# Weighing swaps in a nanobody against a cyclin-dependent kinases regulatory subunit

The target is the cyclin-dependent kinases regulatory subunit from Mesangiospermae.

Target sequence: MGQIQYSEKYFDDTYEYRHVVLPPDVAKLLPKNRLLSENEWRAIGVQQSRGWVHYAIHRPEPHIMLFRRPLNYQQQQENQAQQAMLAK

Starting nanobody, numbered sequentially along the chain: DVQLVESGGGLVQPGGSLRLSCAASGFTSNILAAGWFRQAPGKEREFIGSIIVAGNRAFYAVSEKGRFTISRDNSKNTLYLQMNSLRPEDTAVYYCAAFRFTLTSVYEYWGQGTLVTVSS

The two are predicted to dock like this:
Amino acid sequence: MGQIQYSEKYFDDTYEYRHVVLPPDVAKLLPKNRLLSENEWRAIGVQQSRGWVHYAIHRPEPHIMLFRRPLNYQQQQENQAQQAMLAK
Amino acid sequence: DVQLVESGGGLVQPGGSLRLSCAASGFTSNILAAGWFRQAPGKEREFIGSIIVAGNRAFYAVSEKGRFTISRDNSKNTLYLQMNSLRPEDTAVYYCAAFRFTLTSVYEYWGQGTLVTVSS
């Protein structure tokens, strides 16, 4: 059966983006017009680092999942962890 | 509706092994995927791995690298997590989850968790 395919990243001023192409046997099982939570898209086999949000549905080709996350996500996580350590 | 009950948690020494069970009851038809998550104190819930019920395809978080194995017993509606070479950082509450996908919706079912403590 087909493999899940991951695009290269692309960017605007606020977010980095990626799309994920699902194979037909997985894609046919997805609900129409419903965004998936991180737990849900991980459960069907999508693997990527934290912070990605399934933010939109590509209606002409619903087997393509559209993801984005803030450009400075990793920096924000490092700053929050450092601040938590200092506050204690 | 679906009810999930985890069991098999407990205290184990570093390097040890433990097998968790997740028994499902109630209306289990149309469950597409089931899997394991964990949450250590003060951390976000972390995906461990899952099985797509049709075809029995398993997926694992990259960080696990073969220490953990997910399996299920179709005849008993039970999902298992075999954990080997346990380390103190594996200490967490472990949750079983099941995911029903319909044409329009996703329903998530979660157990209440079982505590695994890895300590000498």
């Amino acid at each position: 059966m087909g493999q899940i395919q991951y695009s290269e990243k692309y960017f605007d001023d606020t977010y980095e983006y990626r799309h994920v192409v699902l194979p037909p046997d997985v894609a046919k099982l997805l609900p129409k017009n419903r965004l998936l939570s991180e737990n849900e898209w991980r459960a069907i086999g999508v693997q990527q680092s934290r912070g990605w949000v399934h933010y939109a549905i590509h209606r002409p080709e619903p087997h393509i999942m559209l993801f984005r996350r803030p450009l400075n996500y990793q920096q924000q996580q490092e700053n929050q962890a450092q601040q938590a350590m200092l506050a204690k | 509706d679906v009810q999930l009950v985890e069991s098999g948690g407990g205290l184990v020494q570093p390097g040890g092994s433990l097998r968790l069970s997740c028994a499902a009851s109630g209306f289990t038809s149309n469950i597409l995927a089931a899997g394991w998550f964990r949450q250590a104190p003060g951390k976000e819930r972390e995906f461990i791995g899952s099985i797509i019920v049709a075809g029995n395809r398993a997926f694992y978080a990259v960080s696990e690298k073969g220490r953990f194995t997910i399996s299920r017993d179709n005849s008993k509606n039970t999902l298992y997590l075999q954990m080997n070479s346990l380390r103190p950082e594996d200490t967490a509450v472990y949750y079983c989850a099941a995911f029903r996908f319909t044409l329009t919706s996703v329903y998530e079912y979660w157990g209440q968790g079982t505590l695994v403590t890895v300590s000498s």

Every structure and binding effect described here is computed rather than measured.

## Variant 1: I52M+F99H

Q: Would you rate the binder swaps I52M+F99H as positive, negative, or null for predicted affinity?

A: Strongly negative, so the starting design remains the running best. The binder's I52, in CDR2, rests on target I44, while its F99, in CDR3, covers the target's helical N39, E40 and A43. The variant cannot be placed reliably. Polar histidine may cover that helix poorly, but the flexible methionine could also be responsible.

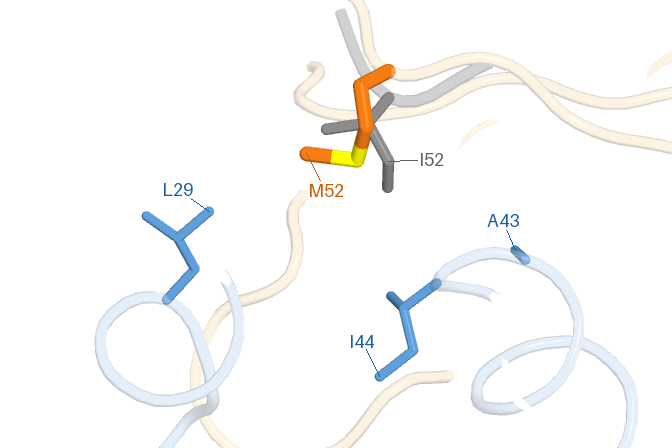
I52M, overlaid on the earlier pose, with the old side chain gray, the new one orange, and target L29, A43 and I44 blue. Throughout, dashed lines are the polar contacts of just the one model drawn; the text goes by what most predictions agree on, which may be fewer bonds.

## Variant 2: S50Y+R57S

Q: True or false: S50Y+R57S is predicted to bind less tightly than the running best?

A: True, by a wide margin. In the binder's CDR2, S50 nestles against target A43 and hydrogen-bonds to its backbone, while the binder's R57 only grazes target M1 and G2. No dependable pose emerges after the swaps. Tyrosine is plausibly too large for the serine's space, though the pair does not isolate it.

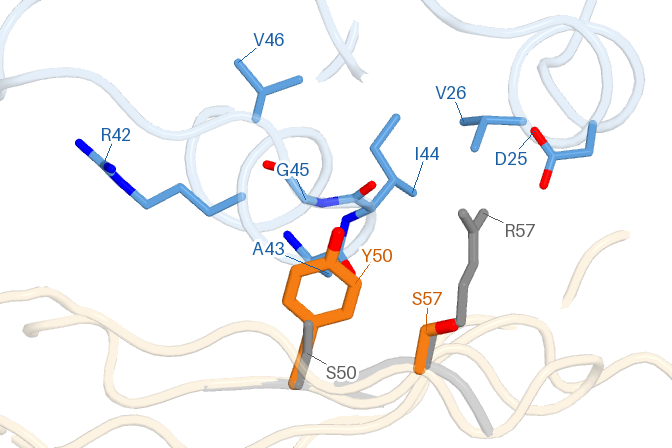
S50Y+R57S, overlaid on the earlier pose, near target D25, V26 and R42 through V46.

## Variant 3: A33M+F59L

Q: Is A33M+F59L expected to be worse at binding than the running best?

A: Yes, much worse. The binder's A33, in CDR1, touches target A43, and its F59, in CDR2, lies over target I44 and G45. The variant's placement is uncertain. Methionine may crowd the helix, leucine may be a poor substitute for a flat ring, or both.

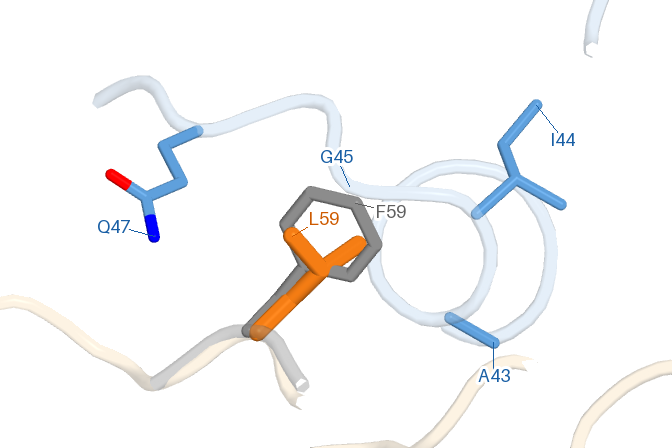
F59L, overlaid on the earlier pose, with target A43, I44, G45 and Q47.

## Variant 4: R57Y+F59T

Q: Which way does predicted affinity move with R57Y+F59T?

A: It stays about level, and the running best stands. Binder position 57 loses its faint touch on target M1 and G2. The binder's T59 keeps target G45, lets go of target I44 and hydrogen-bonds to target Q47. That polar contact may offset the lost packing.

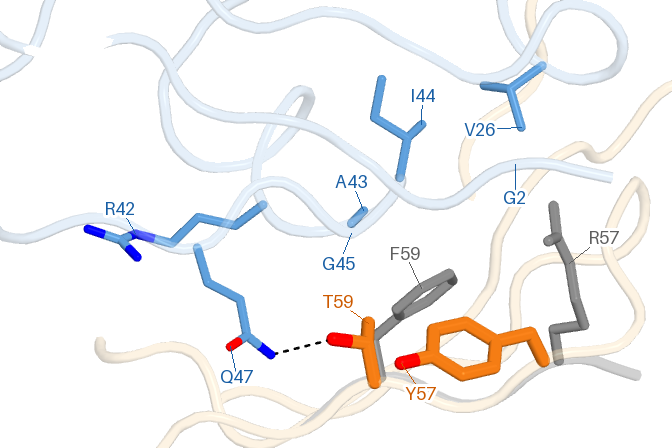
R57Y+F59T with target residues including G2, I44, G45 and Q47.

## Variant 5: E108A

Q: After E108A, is the nanobody predicted to bind more or less avidly?

A: Less avidly, it seems, so the swap is dropped. The binder's E108, in CDR3, hydrogen-bonds to target S37 and leans on target E40 despite their shared negative charge. With alanine, no clear pose is found. Its methyl group probably offers too little reach or polarity for this patch.

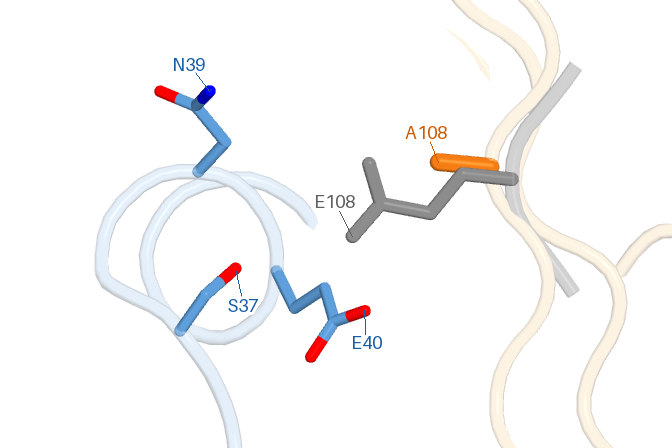
E108A with target S37, N39 and E40.

## Variant 6: S50L+F99R

Q: Is S50L+F99R neutral as far as predicted binding goes?

A: No, it is severely detrimental. The binder's S50 and F99 both meet target A43, and the variant has no trustworthy pose. Leucine adds bulk and removes a hydroxyl, while arginine replaces a ring with a flexible, charged chain. Either could spoil the fit, even with the acidic target E40 nearby.

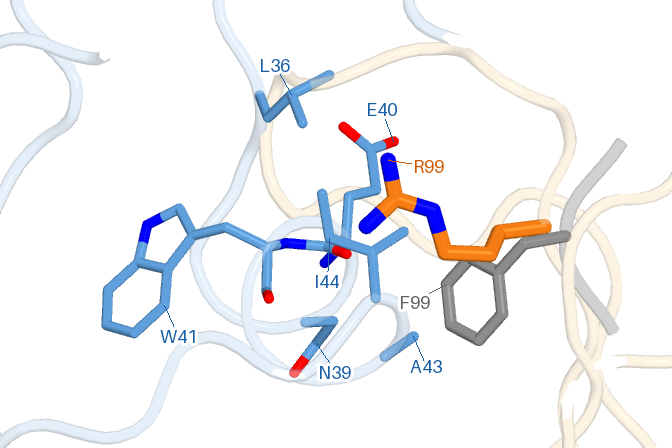
F99R, overlaid on the earlier pose, with target L36, N39, E40, W41, A43 and I44.

## Variant 7: L103Q

Q: Is L103Q positive, negative, or null for computed affinity?

A: Positive, most likely, and it becomes the running best. Binder position 103, in CDR3, forms a backbone-to-backbone hydrogen bond with target K32 both before and after, so the contacts do not explain the gain.

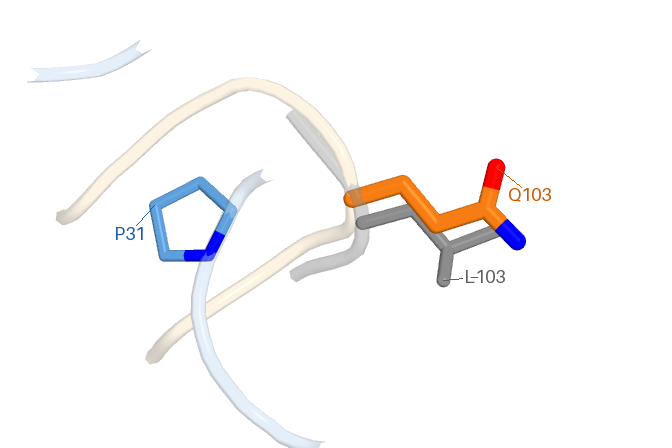
L103Q beside target P31.

## Variant 8: Q103S

Q: True or false: Q103S is modelled as binding less tightly than the running best?

A: False; predicted binding is roughly equal, and glutamine stays. Serine preserves the main-chain hydrogen bond to target K32, which needs no long side chain.

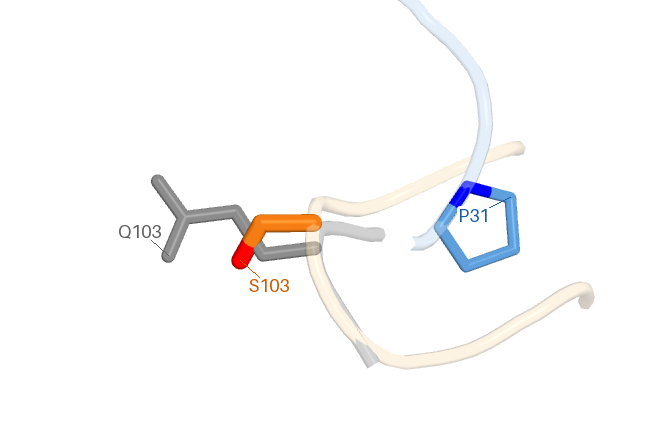
Q103S beside target P31.

## Variant 9: F101H

Q: Is F101H a worse binder than the running best in the prediction?

A: Yes, far worse. The binder's F101, in CDR3, sits among target L30, P31, L36 and I44, all nonpolar. Histidine leaves the complex without a convincing pose. It keeps a ring, but burying its polar nitrogens in this oily patch is probably costly.

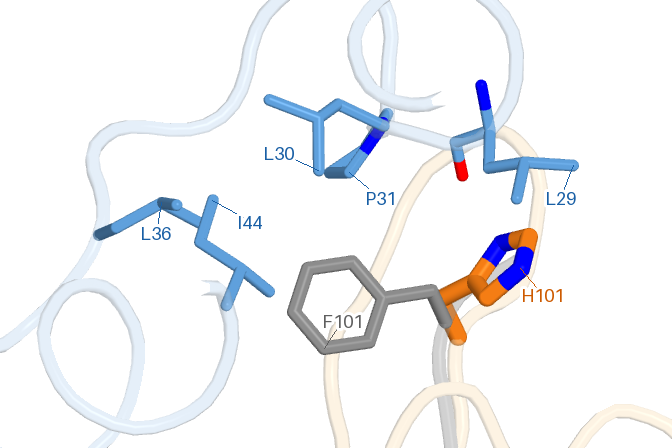
F101H, overlaid on the earlier pose, with target L29, L30, P31, L36 and I44.

## Variant 10: A33V+N56G

Q: In which direction does predicted affinity move with A33V+N56G?

A: Sharply upward, and both swaps join the running best. The binder's V33 touches target A43 as alanine does, while its position 56, in CDR2, has no lasting target contact in either form.

Elsewhere, binder F47 gains target A43, binder I52 moves from target I44 to L29, and binder R57 forms a salt bridge with target D25. Binder F101 loses target L30. Valine may fill the space beside the helix better, or glycine may let CDR2 settle differently; neither can be credited alone.

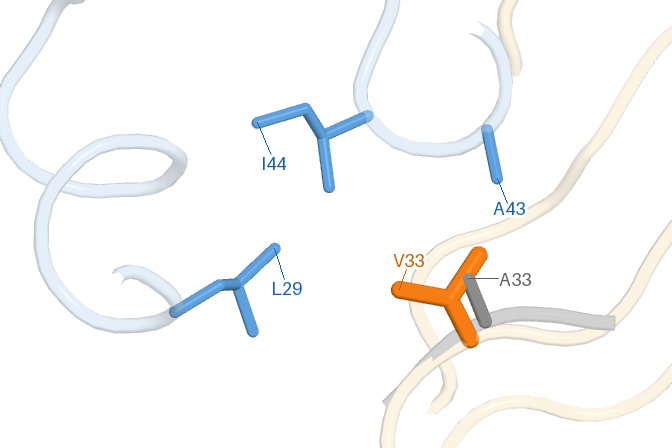
A33V with target L29, A43 and I44.

## Variant 11: L32T

Q: With L32T, is the nanobody expected to bind more or less avidly?

A: More avidly, and the swap is carried forward. The binder's L32, in CDR1, presses against target L29, which threonine only brushes. A backbone hydrogen bond from binder V62 to target Q47 also disappears. These losses do not account for the improvement.

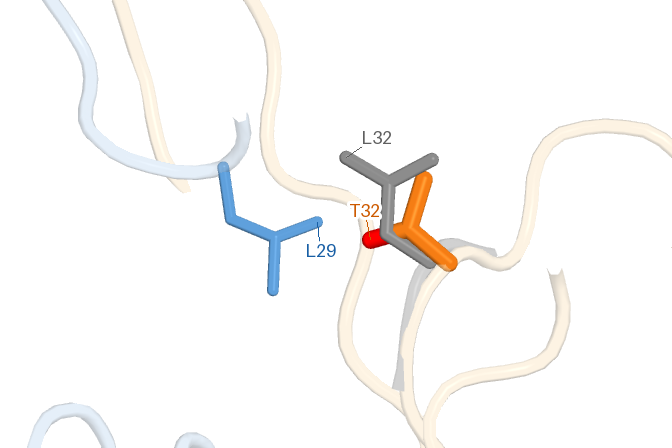
L32T beside target L29.

## Variant 12: S50F

Q: Is S50F a neutral change for modelled binding?

A: No, it is very harmful. Phenylalanine cannot make serine's hydrogen bond to the backbone of target A43, and the variant has no well-defined placement. The swap stands alone, so binder position 50 is itself sensitive, probably because it lies so close to the helix.

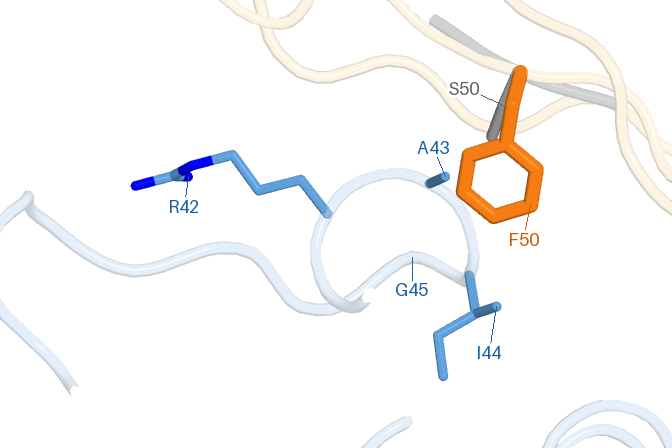
S50F, overlaid on the earlier pose, with target R42, A43, I44 and G45.

## Variant 13: S50R

Q: How does S50R rate for predicted affinity: positive, negative, or null?

A: Heavily negative. Serine's close contact with target A43 gives way to an unresolved pose. Arginine can donate hydrogen bonds, so polarity alone seems insufficient. Like tyrosine, leucine and phenylalanine, it is much larger than serine, which suggests crowding.

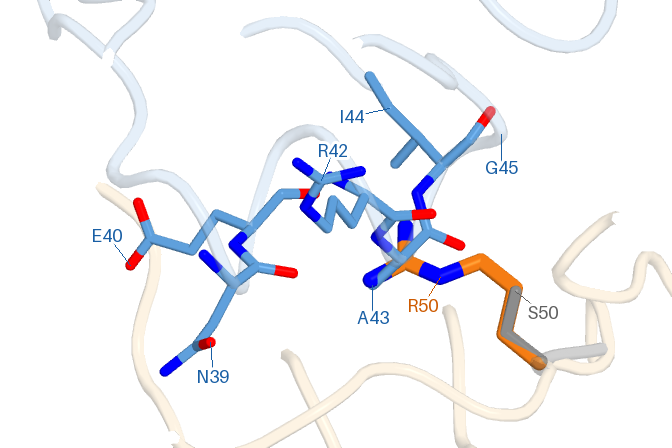
S50R, overlaid on the earlier pose, with target N39, E40 and R42 through G45.

## Variant 14: Q103R

Q: True or false: Q103R is expected to bind less tightly than the running best?

A: False; the two are about even, and the swap is not kept. The backbone bond to target K32 persists. Arginine brings a positive charge near that lysine at little apparent cost, perhaps because both flexible chains stay hydrated.

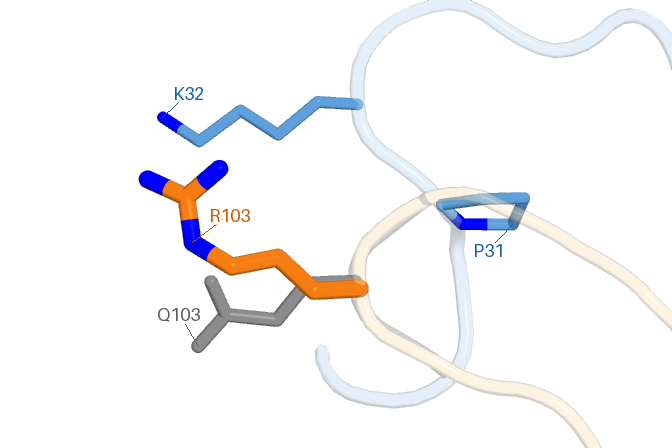
Q103R with target P31 and K32.

## Variant 15: E108D

Q: Is E108D predicted to be worse at binding than the running best?

A: No, it is roughly equivalent, and glutamate stays. The shorter aspartate still lies against the like-charged target E40 but loses the hydrogen bond to target S37. Binder F101 also loses contact with target E40. The hydrogen bond thus looks dispensable, and its loss alone is unlikely to explain E108A.

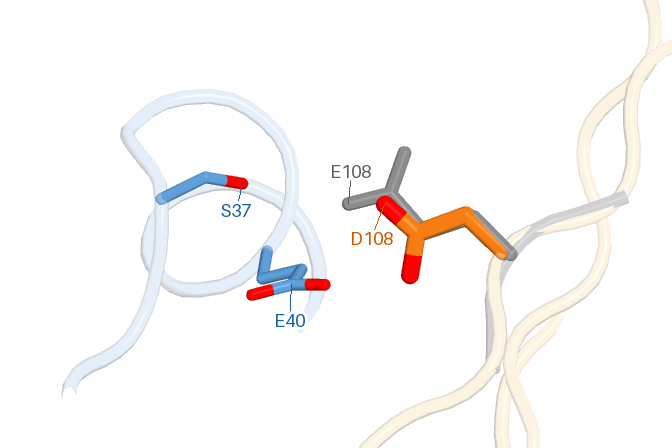
E108D with target S37 and E40.

## Variant 16: Q103D

Q: Where does computed affinity go with Q103D?

A: Essentially nowhere, so the running best holds. Aspartate retains the main-chain bond to target K32 but forms no salt bridge with it. Neither charge seems to matter much at this binder position.

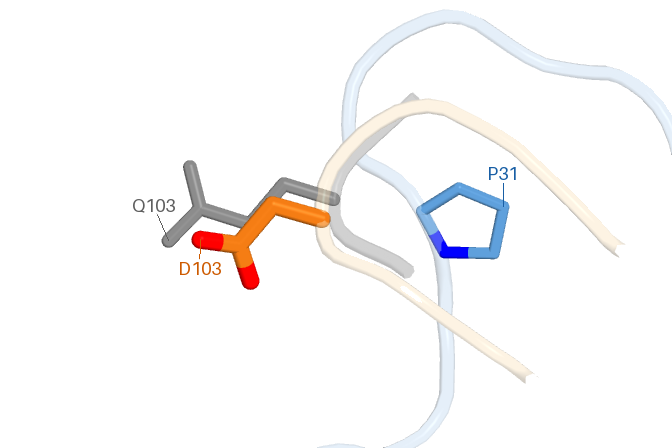
Q103D beside target P31.

## Variant 17: V106A

Q: After V106A, is modelled binding more or less avid?

A: Apparently neither, and valine is retained. The binder's V106, in CDR3, contacts target P31, R34 and E40. Alanine gives up that packing but keeps the backbone hydrogen bond to target R34. Binder F101 picks up target P31, which may compensate.

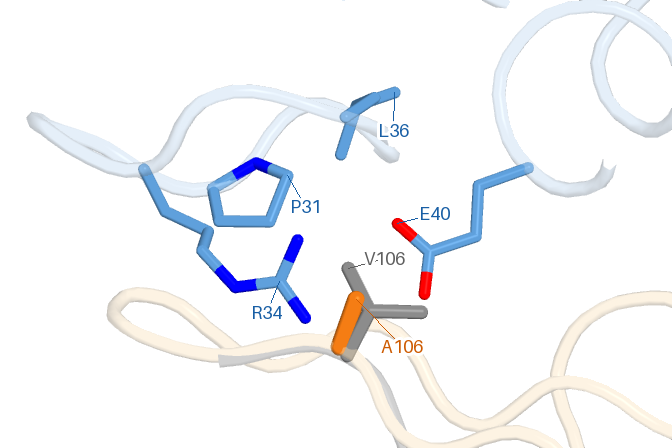
V106A with target P31, R34, L36 and E40.

## Variant 18: Q103Y

Q: Is Q103Y neutral for predicted binding?

A: Yes, about neutral, so glutamine remains. Tyrosine keeps the backbone bond and also lies against target K32. Packing on a flexible lysine may simply be worth little.

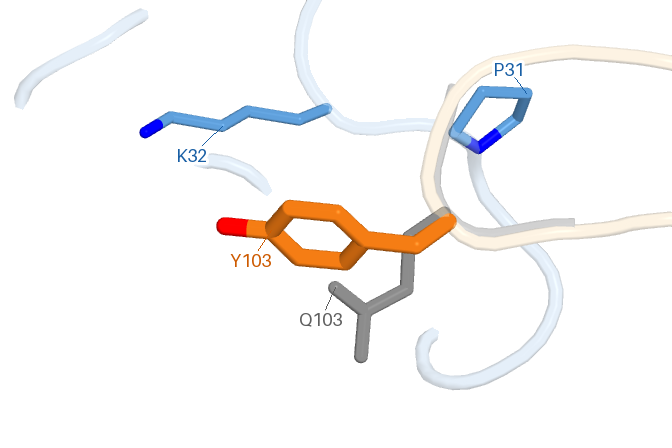
Q103Y with target P31 and K32.

## Variant 19: F59H+E108N

Q: Would you call F59H+E108N positive, negative, or null for predicted affinity?

A: Strongly negative, and neither swap is kept. The binder's H59 holds target G45 but loses target I44, without the bond to target Q47 that threonine makes in variant 4. The binder's N108 stays against target E40, removes the like-charge pairing and shifts its hydrogen bond from target S37 to E40. That looks benign, making histidine the likelier cause, but the pair leaves this unsettled.

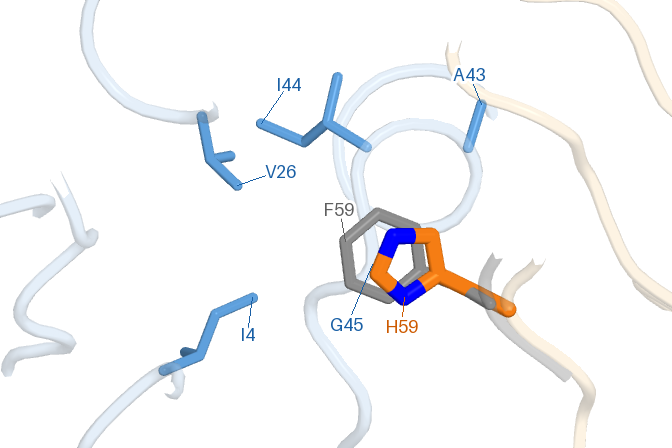
F59H with target I4, V26, A43, I44 and G45.

## The best design

Variant 11 is the overall best, carrying L32T+A33V+N56G+L103Q. Its predicted binding is far better than the starting design's, and its interface is modelled with confidence.

Final sequence: DVQLVESGGGLVQPGGSLRLSCAASGFTSNITVAGWFRQAPGKEREFIGSIIVAGGRAFYAVSEKGRFTISRDNSKNTLYLQMNSLRPEDTAVYYCAAFRFTQTSVYEYWGQGTLVTVSS

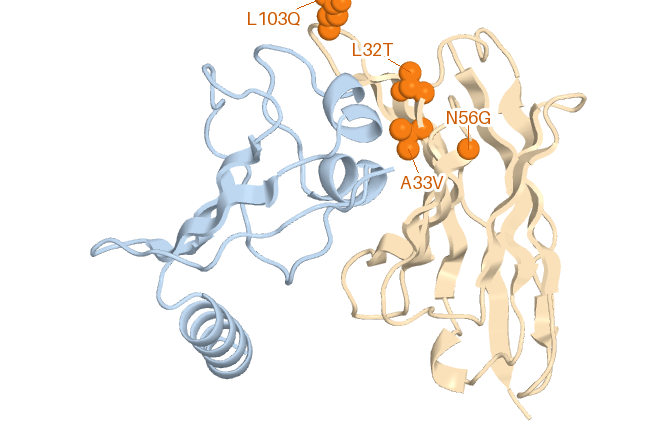
The whole final complex, with the target pale blue, the binder pale orange, and side chains that differ from the start as orange spheres.

## What this target wants from a binder

The predictions favor close, largely nonpolar cover of the target helix from N39 to I44. The binder supplies it through V33, F99 and the framework rings F37, F47 and W110, while its F101 reaches target L29, L36, E40 and I44. Single swaps make the clearest case for a hydrophobic ring at binder position 101 and a small serine at position 50, bonded to the backbone of target A43.

Around that core, the predictions favor threonine over leucine at binder position 32, and V33 together with G56, a pairing in which binder R57 reaches target D25. Either acidic residue serves at binder position 108. Phenylalanine suits position 59, with threonine tolerated alongside R57Y.

Binder positions 103 and 106 hold target K32 and R34 through backbone hydrogen bonds and allow more freedom. At 103, glutamine outperforms leucine, and serine, arginine, aspartate and tyrosine do about as well as glutamine. At 106, alanine suffices.

The predictions argue against bulk at binder position 50, histidine at 101 and alanine at 108. Methionine at 33 or 52, leucine or histidine at 59, and histidine or arginine at 99 also deserve caution, though that evidence comes only from paired swaps.